# Nanobody substitutions against a stage 0 sporulation protein A homolog

The target is a stage 0 sporulation protein A homolog from Lachnospiraceae.

Target sequence: MLRIGICDDIREEVEKQEKQVRQITYQIGIRADIRKCYSGMDLLMEIELSGQFDIILLDIELGGMNGIETARQIRESDVNCNIIFITSFEQYSKEAISVHPFAFVDKPITYAQMEKLISDVYEKLQIDDKFAFKSNKTYYNISLNKIMYFISEKTITNVYFIDKICTFYGKMNDVEINLRKKQVDFWRIHHSFWLIRGI

Starting nanobody, numbered sequentially: QVQLVESGGGLVQAGGSLRLSCTASGRTSSVSAMAWFRQAPGKEREFLATVLFVKGTLYYMDSVKGRFTISRDKGKNTVYLQMDSLKPEDTAVYYCTALRYGDNSRLYWGQGTQVTVSS

Backbone model:
Amino acid sequence: MLRIGICDDIREEVEKQEKQVRQITYQIGIRADIRKCYSGMDLLMEIELSGQFDIILLDIELGGMNGIETARQIRESDVNCNIIFITSFEQYSKEAISVHPFAFVDKPITYAQMEKLISDVYEKLQIDDKFAFKSNKTYYNISLNKIMYFISEKTITNVYFIDKICTFYGKMNDVEINLRKKQVDFWRIHHSFWLIRGI
Amino acid sequence: QVQLVESGGGLVQAGGSLRLSCTASGRTSSVSAMAWFRQAPGKEREFLATVLFVKGTLYYMDSVKGRFTISRDKGKNTVYLQMDSLKPEDTAVYYCTALRYGDNSRLYWGQGTQVTVSS
């Protein structure tokens, strides 16, 4: 589930960007939770009520608290969210660097630009959630969201994917220790079975 | 409809202090945050501080952090701005806002109160 905040005081722009993001995530096959916000205060309230975002699409010239100040406040408690500034005001690009945005884009944003940005962030997030193993002299580093479950038989562990099965030498307890370091939810159904719990 | 009334503005000497208040009235059940802004002559309106009602979370503009304090009267839709160590550049009209959170979240604005800091 990709959590996306869209924040602009121009309601037509929020609706345009929402439509783009919904179409992109549908075409890529990503589940998305999209939240529309119309001010910096609105965005901060949404974060307080529903949690941190993976992506924030943020205009700088907001009525009230501007987008750079809004981003600065967010950064006090979240260094990881991917902030993308989408704005008509290029003069703020140097100031925006201080909040470490993922990107800075001029309005109007095109569908192709939005698609690339969403895809790039999603790819970045998948790299951080990977499981490494060696099977048949080949080194694998595969996204955890492509793994269905682990089944252990003695010292051999089978990794089940949607489209294939891989086998490696390893005890299930060692797999558990590795997975706990990655902060990924999974259930141990049996001492030899683990199920990756989706969000 | 949400109505906001600011009070407590006036003339103060540099280095002095002033306390503004703002009360929301009307359909206030969905008011979930209140904030202070100011607008100096010839400048754009700028954010100063906000309080979010659900958890009491506070946010401040960096330039006023340590000098200005926002607070809320619990159980009432009243917020205060305590302004200390005032400077002539703090001279502005100070506006209260309220966020009515919902499907179409909306900011409501007060009429403003003048603060003048003399050198």
């Amino acid at each position: 589930m990709l959590r996306i905040g869209i924040c602009d005081d121009i309601r037509e722009e929020v609706e345009k960007q929402e439509k783009q993001v919904r179409q992109i995530t549908y075409q890529i096959g990503i589940r998305a939770d999209i939240r529309k916000c119309y001010s910096g205060m609105d965005l901060l309230m949404e974060i307080e009520l529903s949690g941190q975002f993976d992506i924030i699409l943020l205009d700088i010239e907001l009525g009230g608290m501007n987008g750079i100040e809004t981003a600065r406040q967010i950064r006090e408690s979240d260094v990881n969210c991917n902030i993308i500034f989408i704005t008509s005001f290029e003069q703020y690009s140097k100031e925006a660097i201080s909040v470490h945005p993922f990107a800075f884009v001029d309005k109007p944003i095109t569908y192709a630009q939005m698609e690339k940005l969403i895809s790039d962030v999603y790819e970045k997030l998948q790299i951080d959630d990977k499981f490494a193993f060696k099977s048949n002299k080949t080194y694998y580093n595969i996204s955890l969201n492509k793994i269905m479950y682990f089944i252990s038989e003695k010292t051999i562990t089978n990794v089940y994917f949607i489209d294939k099965i891989c086998t490696f030498y390893g005890k299930m307890n060692d797999v558990e220790i590795n997975l706990r370091k990655k902060q990924v939810d999974f259930w141990r159904i049996h001492h030899s079975f683990w199920l990756i719990r989706g969000i | 409809q949400v109505q906001l009334v600011e009070s407590g503005g006036g003339l103060v000497q540099a280095g002095g202090s002033l306390r503004l208040s703002c009360t929301a009235s009307g359909r206030t059940s969905s008011v979930s945050a209140m904030a202070w802004f100011r607008q100096a002559p010839g400048k754009e309106r700028e954010f100063l501080a906000t309080v979010l009602f659900v958890k009491g979370t506070l946010y401040y503009m960096d330039s006023v952090k340590g000098r200005f304090t926002i607070s809320r009267d619990k159980g009432k839709n009243t917020v205060y701005l305590q302004m200390d160590s005032l400077k002539p550049e703090d001279t502005a009209v100070y506006y209260c806002t309220a966020l009515r959170y919902g499907d179409n979240s909306r900011l409501y604005w007060g009429q403003g109160t003048q603060v003048t800091v003399s050198s």

All structures and binding effects described here are computed, not measured.

## Design 1: T50I, L52K and V54W

The starting nanobody is the first template. In CDR2, Thr50 grazes target Met41 and Met65, Leu52 packs against target Leu44, Met45 and Glu48, and Val54 meets target Leu49. What do T50I, L52K and V54W do together?

Prediction: They are expected to reduce affinity greatly, leaving no reliable pose. Charge or bulk may disturb this largely hydrophobic patch.

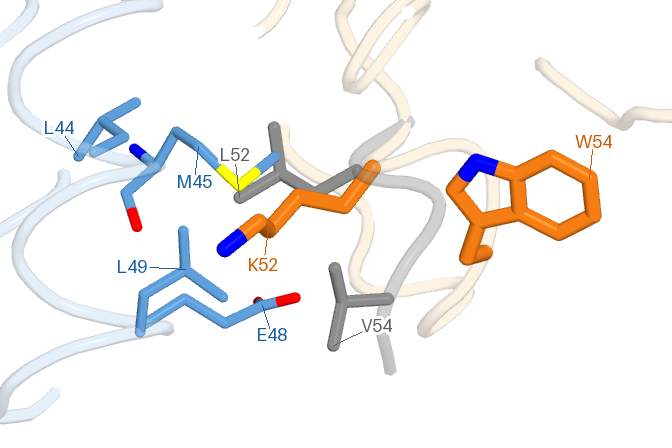
L52K and V54W beside target Leu44, Met45, Glu48 and Leu49, with old side chains gray, new ones orange and target residues blue. Dashes in these pictures mark polar contacts in a single prediction; the text counts only contacts that most of the models share.

## Design 2: A33Y, T50E and Y101N

Ala33 (CDR1) and Thr50 brush target methionines. Tyr101 (CDR3) lies against target Met45 and Leu49 and hydrogen-bonds to Glu46. How does A33Y with T50E and Y101N fare?

Prediction: A large reduction in affinity is expected, and the binding mode becomes uncertain. Crowding, buried charge or the lost ring could each contribute.

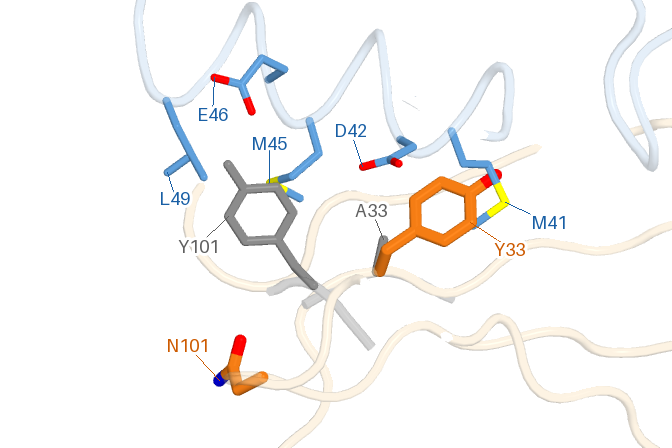
Y101N and A33Y near target Met41, Met45, Glu46 and Leu49.

## Design 3: R100T

Arg100 in CDR3 makes no lasting contact with the target. What follows from R100T?

Prediction: It is expected to reduce affinity sharply, with no dependable pose. The contacts do not explain this.

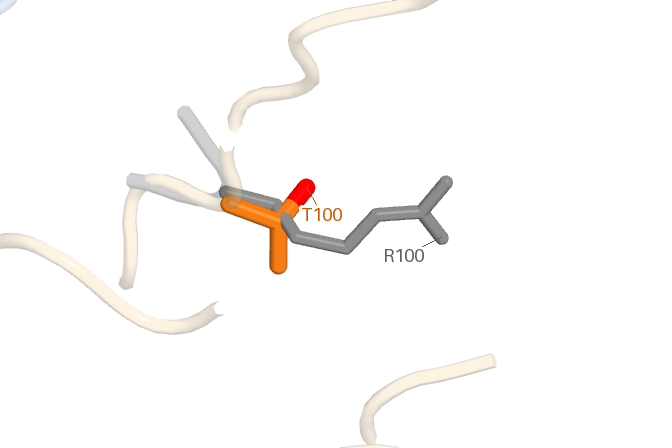
R100T, with no target residue close enough to draw.

## Design 4: L52F, F53Y and L99K

Leu52 rests on target Leu44, Met45 and Glu48, and neighboring Phe53 skims Met45. Leu99 (CDR3) covers target Met41, Asp42 and Met45. What if L52F, F53Y and L99K are combined?

Prediction: Affinity is expected to fall steeply, and no convincing complex forms. A ring at 52 or a charge at 99 may fit poorly against the methionines.

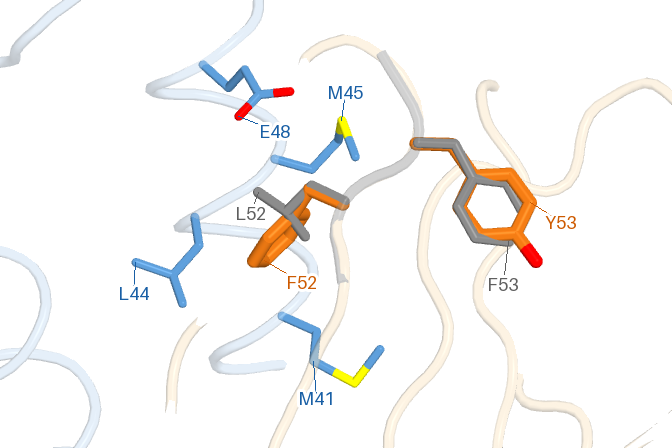
L52F and F53Y near target Met41, Leu44, Met45 and Glu48.

## Design 5: L52K

Leu52 touches both hydrophobic and acidic target residues: Leu44, Met45 and Glu48. What does L52K do alone?

Prediction: This substitution is expected to reduce affinity greatly, and the pose is unresolved. Hydrophobic packing apparently matters more than possible pairing with target Glu48.

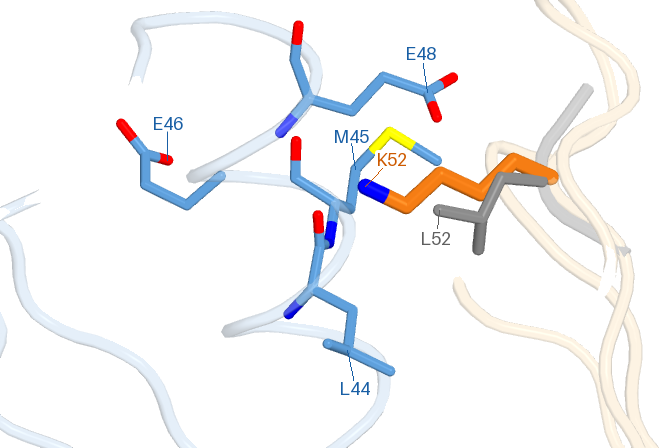
L52K beside target Leu44, Met45 and Glu48.

## Design 6: L99W

Leu99 sits against target Met41, Asp42 and Met45. How does the larger side chain of L99W compare?

Prediction: It is expected to reduce affinity severely, yielding no trustworthy pose. The rigid indole is probably too bulky here.

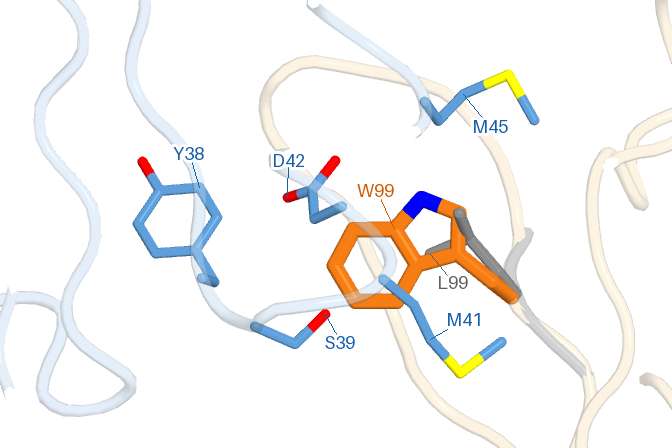
L99W near target Met41, Asp42 and Met45.

## Design 7: V54N

Val54 packs against target Leu49. What is the effect of the polar substitution V54N?

Prediction: V54N is expected to enhance affinity, and this design becomes the template. Asn54 keeps target Leu49 and adds contact with Glu48. An amide may suit this boundary between greasy and charged surface.

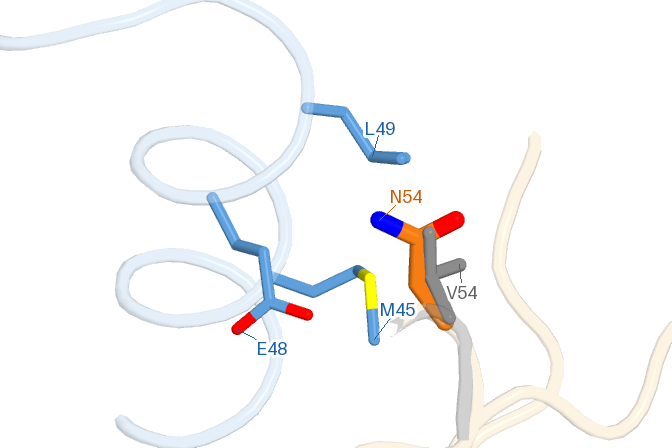
V54N beside target Met45, Glu48 and Leu49.

## Design 8: Y59Q

Tyr59 in CDR2 leans on target Leu44 and Gln73. What happens with Y59Q?

Prediction: A large loss of affinity is expected, with no credible pose. Glutamine probably cannot replace the ring's broad packing surface.

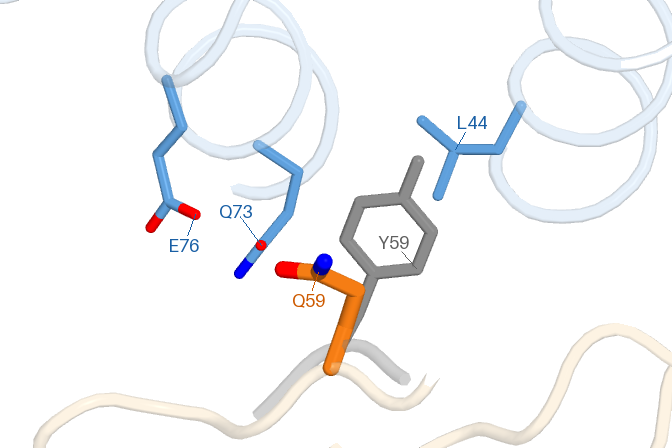
Y59Q near target Leu44, Gln73 and Glu76.

## Design 9: A33G

Ala33 lightly touches target Met41 and Met45. What comes of removing its methyl group through A33G?

Prediction: On this template, A33G is expected to reduce affinity greatly, and the pose becomes uncertain. Such light contacts do not account for the effect.

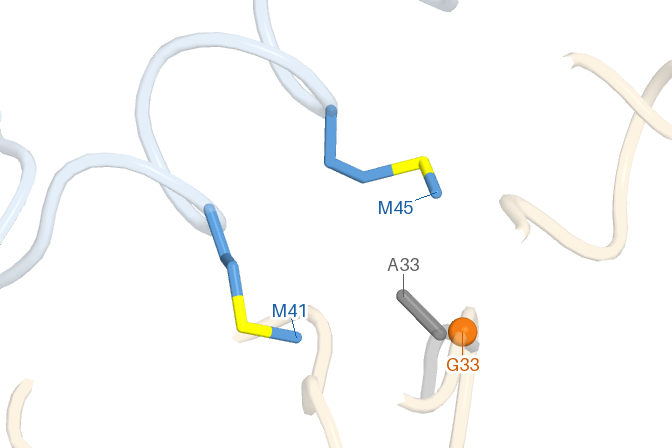
A33G near target Met41 and Met45.

## Design 10: A33G, N54V and L99A

Ala33 and Leu99 both face target Met41 and Met45, while Asn54 meets target Glu48 and Leu49. How do A33G, N54V and L99A act together?

Prediction: Affinity is expected to drop sharply, without a reliable complex. Shrinking both 33 and 99 may leave a gap over the methionines, and N54V undoes a favorable substitution.

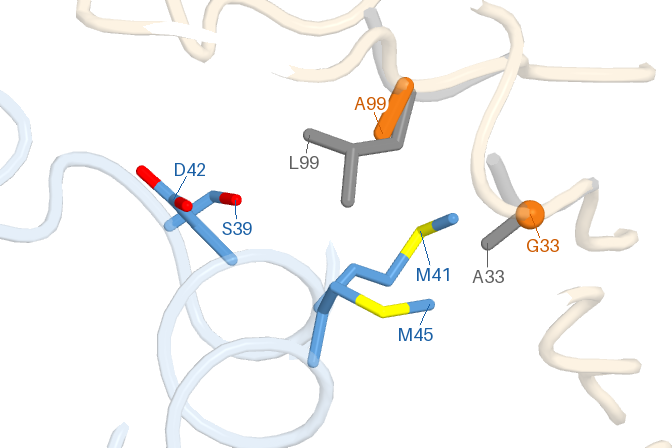
L99A and A33G near target Met41, Asp42 and Met45.

## Design 11: L52I

Leu52 packs against target Leu44, Met45 and Glu48. What does its isomer do in L52I?

Prediction: L52I is expected to reduce affinity greatly, with no settled pose. Isoleucine is similarly hydrophobic but branches nearer the backbone, so shape probably matters too.

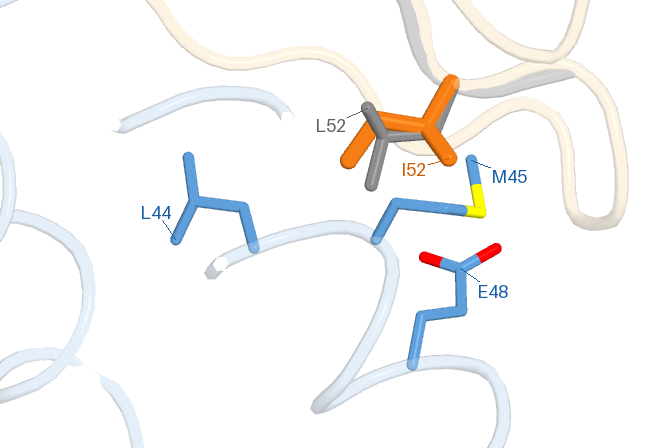
L52I beside target Leu44, Met45 and Glu48.

## Design 12: A33G, L99M and Y101H

Ala33 grazes target Met41 and Met45, Leu99 covers both along with Asp42, and Tyr101 contacts target Met45, Glu46 and Leu49. What results from A33G, L99M and Y101H?

Prediction: The combination is expected to enhance affinity greatly and becomes the template. His101 hydrogen-bonds to both target Asp42 and Glu46 while packing against Met45, Glu46 and Leu49. Met99 retains target Met41 and Asp42, and Gly33 brushes only Met41.

Elsewhere, binder Asp103 gains a backbone hydrogen bond to target Arg11, and binder Ser105 reaches target Tyr38. Binder Leu52 loses target Glu48, and binder Leu107 loses target Met41. A compact ring bridging two carboxylates could explain the gain, but no substitution can be credited individually. The effect of A33G may depend on its neighbors.

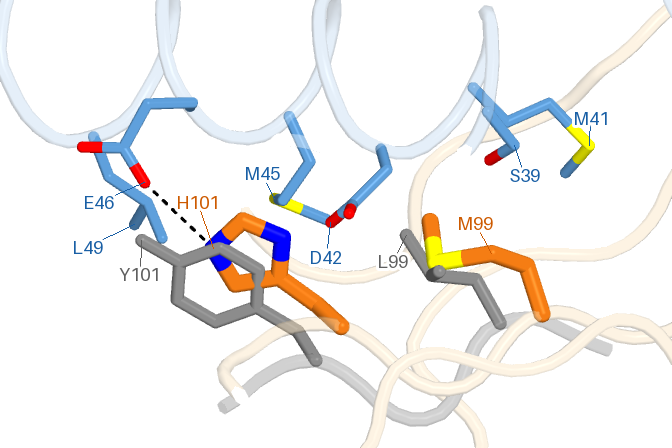
Y101H and L99M near target Met41, Asp42, Met45, Glu46 and Leu49.

## Design 13: F53W

Phe53 has only glancing contact with target Met45. How does F53W fare?

Prediction: It is expected to reduce affinity steeply, leaving the pose undetermined. The contacts offer little explanation, though Phe53 may help shape CDR2.

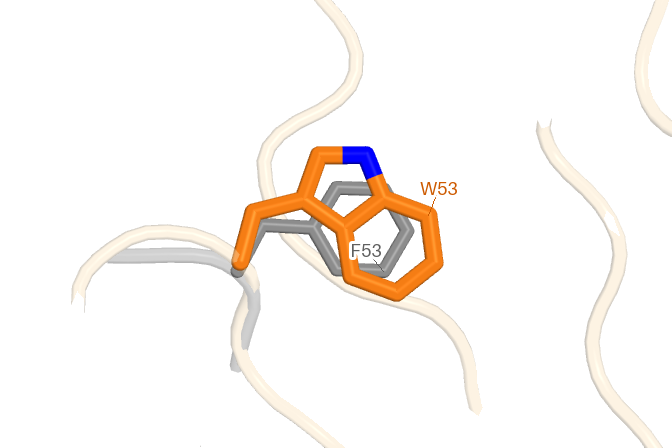
F53W, with no target residue close enough to draw.

## Design 14: N104D

Asn104 in CDR3 brushes target Arg11. What does the negative charge of N104D do?

Prediction: Affinity is expected to stay about the same, so the template is kept. Asp104 still only grazes target Arg11, perhaps too loosely to benefit from the opposite charge.

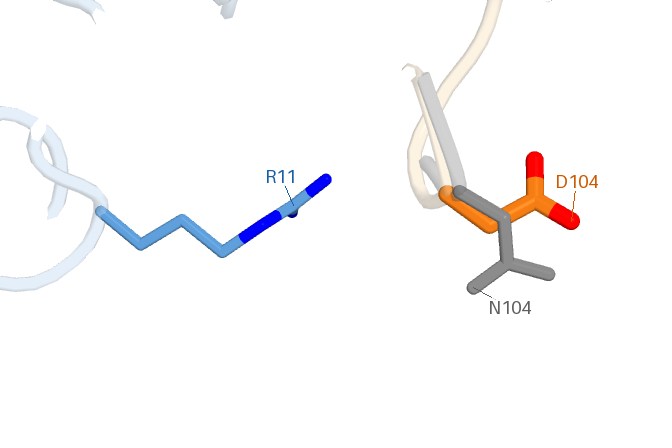
N104D near target Arg11.

## Design 15: M34T, Y59I and T97I

Met34 (CDR1) and Thr97 (CDR3) skim target Met41, and Tyr59 rests on target Leu44 and Gln73. What follows from M34T, Y59I and T97I?

Prediction: They are expected to reduce affinity. Ile59 keeps target Gln73 but loses Leu44, Thr34 still skims target Met41, and Ile97 has no stable contact. Binder Tyr60 loses its backbone hydrogen bond to target Gln73, and binder Lys65 its salt bridge to target Glu76.

These losses seem to outweigh a hydrogen bond from binder Asn54 to target Glu48, packing of binder Met61 on target Glu69, and relief of repulsion between binder Asp62 and target Glu76.

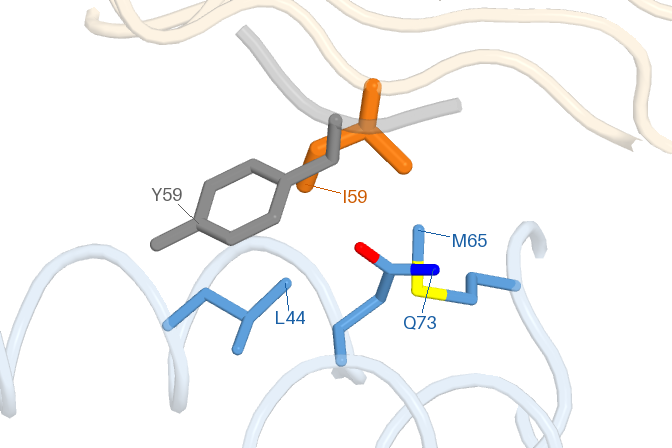
Y59I near target Leu44, Met65 and Gln73.

## Design 16: R100T

Arg100, now between Met99 and His101, still lacks steady target contact. What does R100T do in this setting?

Prediction: Here it is expected to enhance affinity, giving a new template. Thr100 grazes target Asp42, and binder Lys55 regains a backbone hydrogen bond to target Glu48. The contrast with design 3 suggests an indirect effect that depends on the surrounding loops.

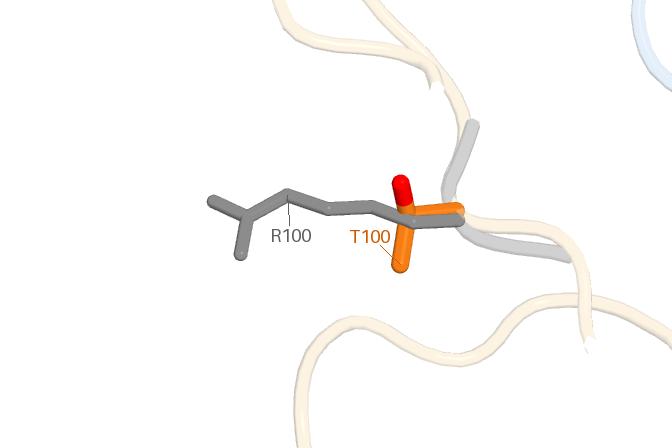
R100T, with no target residue close enough to draw.

## Design 17: F53R, T57N and T100N

Phe53 and Thr100 lightly touch target Met45 and Asp42, respectively, and Thr57 (CDR2) hydrogen-bonds to target Glu48. How do F53R, T57N and T100N compare?

Prediction: They are expected to reduce affinity greatly, with no dependable pose. Losing the Phe53 ring or the Thr57 bond may contribute, but neither is isolated.

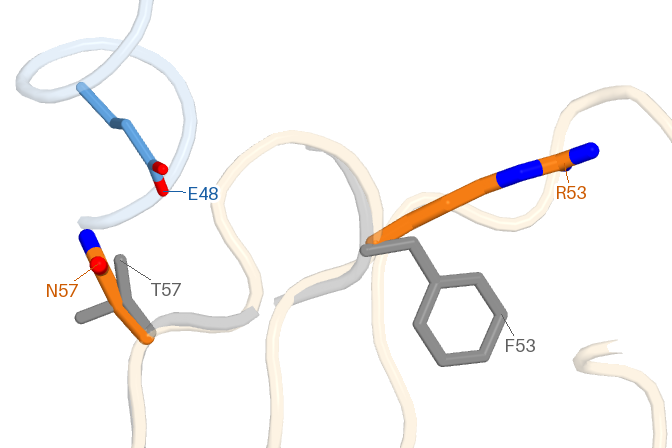
T57N and F53R with target Glu48.

## The resulting nanobody

Design 16 is the best overall, carrying A33G, V54N, L99M, R100T and Y101H. Its interface is modelled with confidence, and its expected affinity is far above the starting nanobody's.

Final sequence: QVQLVESGGGLVQAGGSLRLSCTASGRTSSVSGMAWFRQAPGKEREFLATVLFNKGTLYYMDSVKGRFTISRDKGKNTVYLQMDSLKPEDTAVYYCTAMTHGDNSRLYWGQGTQVTVSS

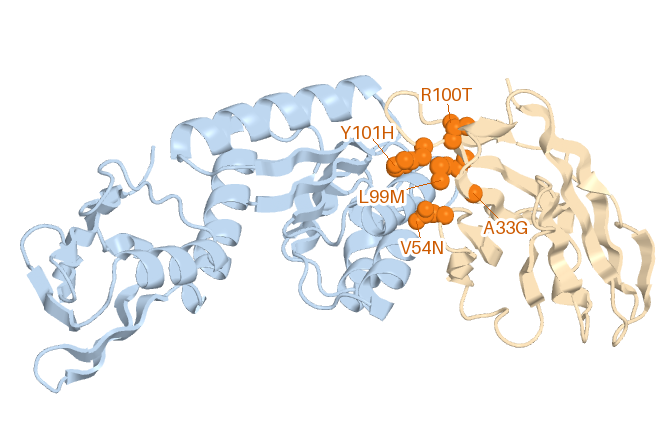
The final complex, with the target pale blue, the binder pale orange and substituted side chains as orange spheres.

## What the target wants

The predictions favor closely fitted hydrophobic side chains over target Met41, Leu44 and Met45: leucine at binder position 52, tyrosine at 59 and an unbranched methionine at 99. Binder Phe37, Phe47 and Trp109 extend this cover to target Gly64 and Met65.

Along the acidic edge, they favor compact polar residues: binder His101 for target Asp42 and Glu46, Thr57 for Glu48, and Asn54 beside Leu49. Binder Asp103 and Ser105 hydrogen-bond to target Arg11, and binder Lys65 pairs with target Glu76.

The predictions disfavor lysine or isoleucine at binder position 52, tryptophan at 53 or 99, and loss of the ring at 59. Gly33 and Thr100 are favored only in context, since each is expected to reduce affinity when introduced alone beside Leu99 and Tyr101.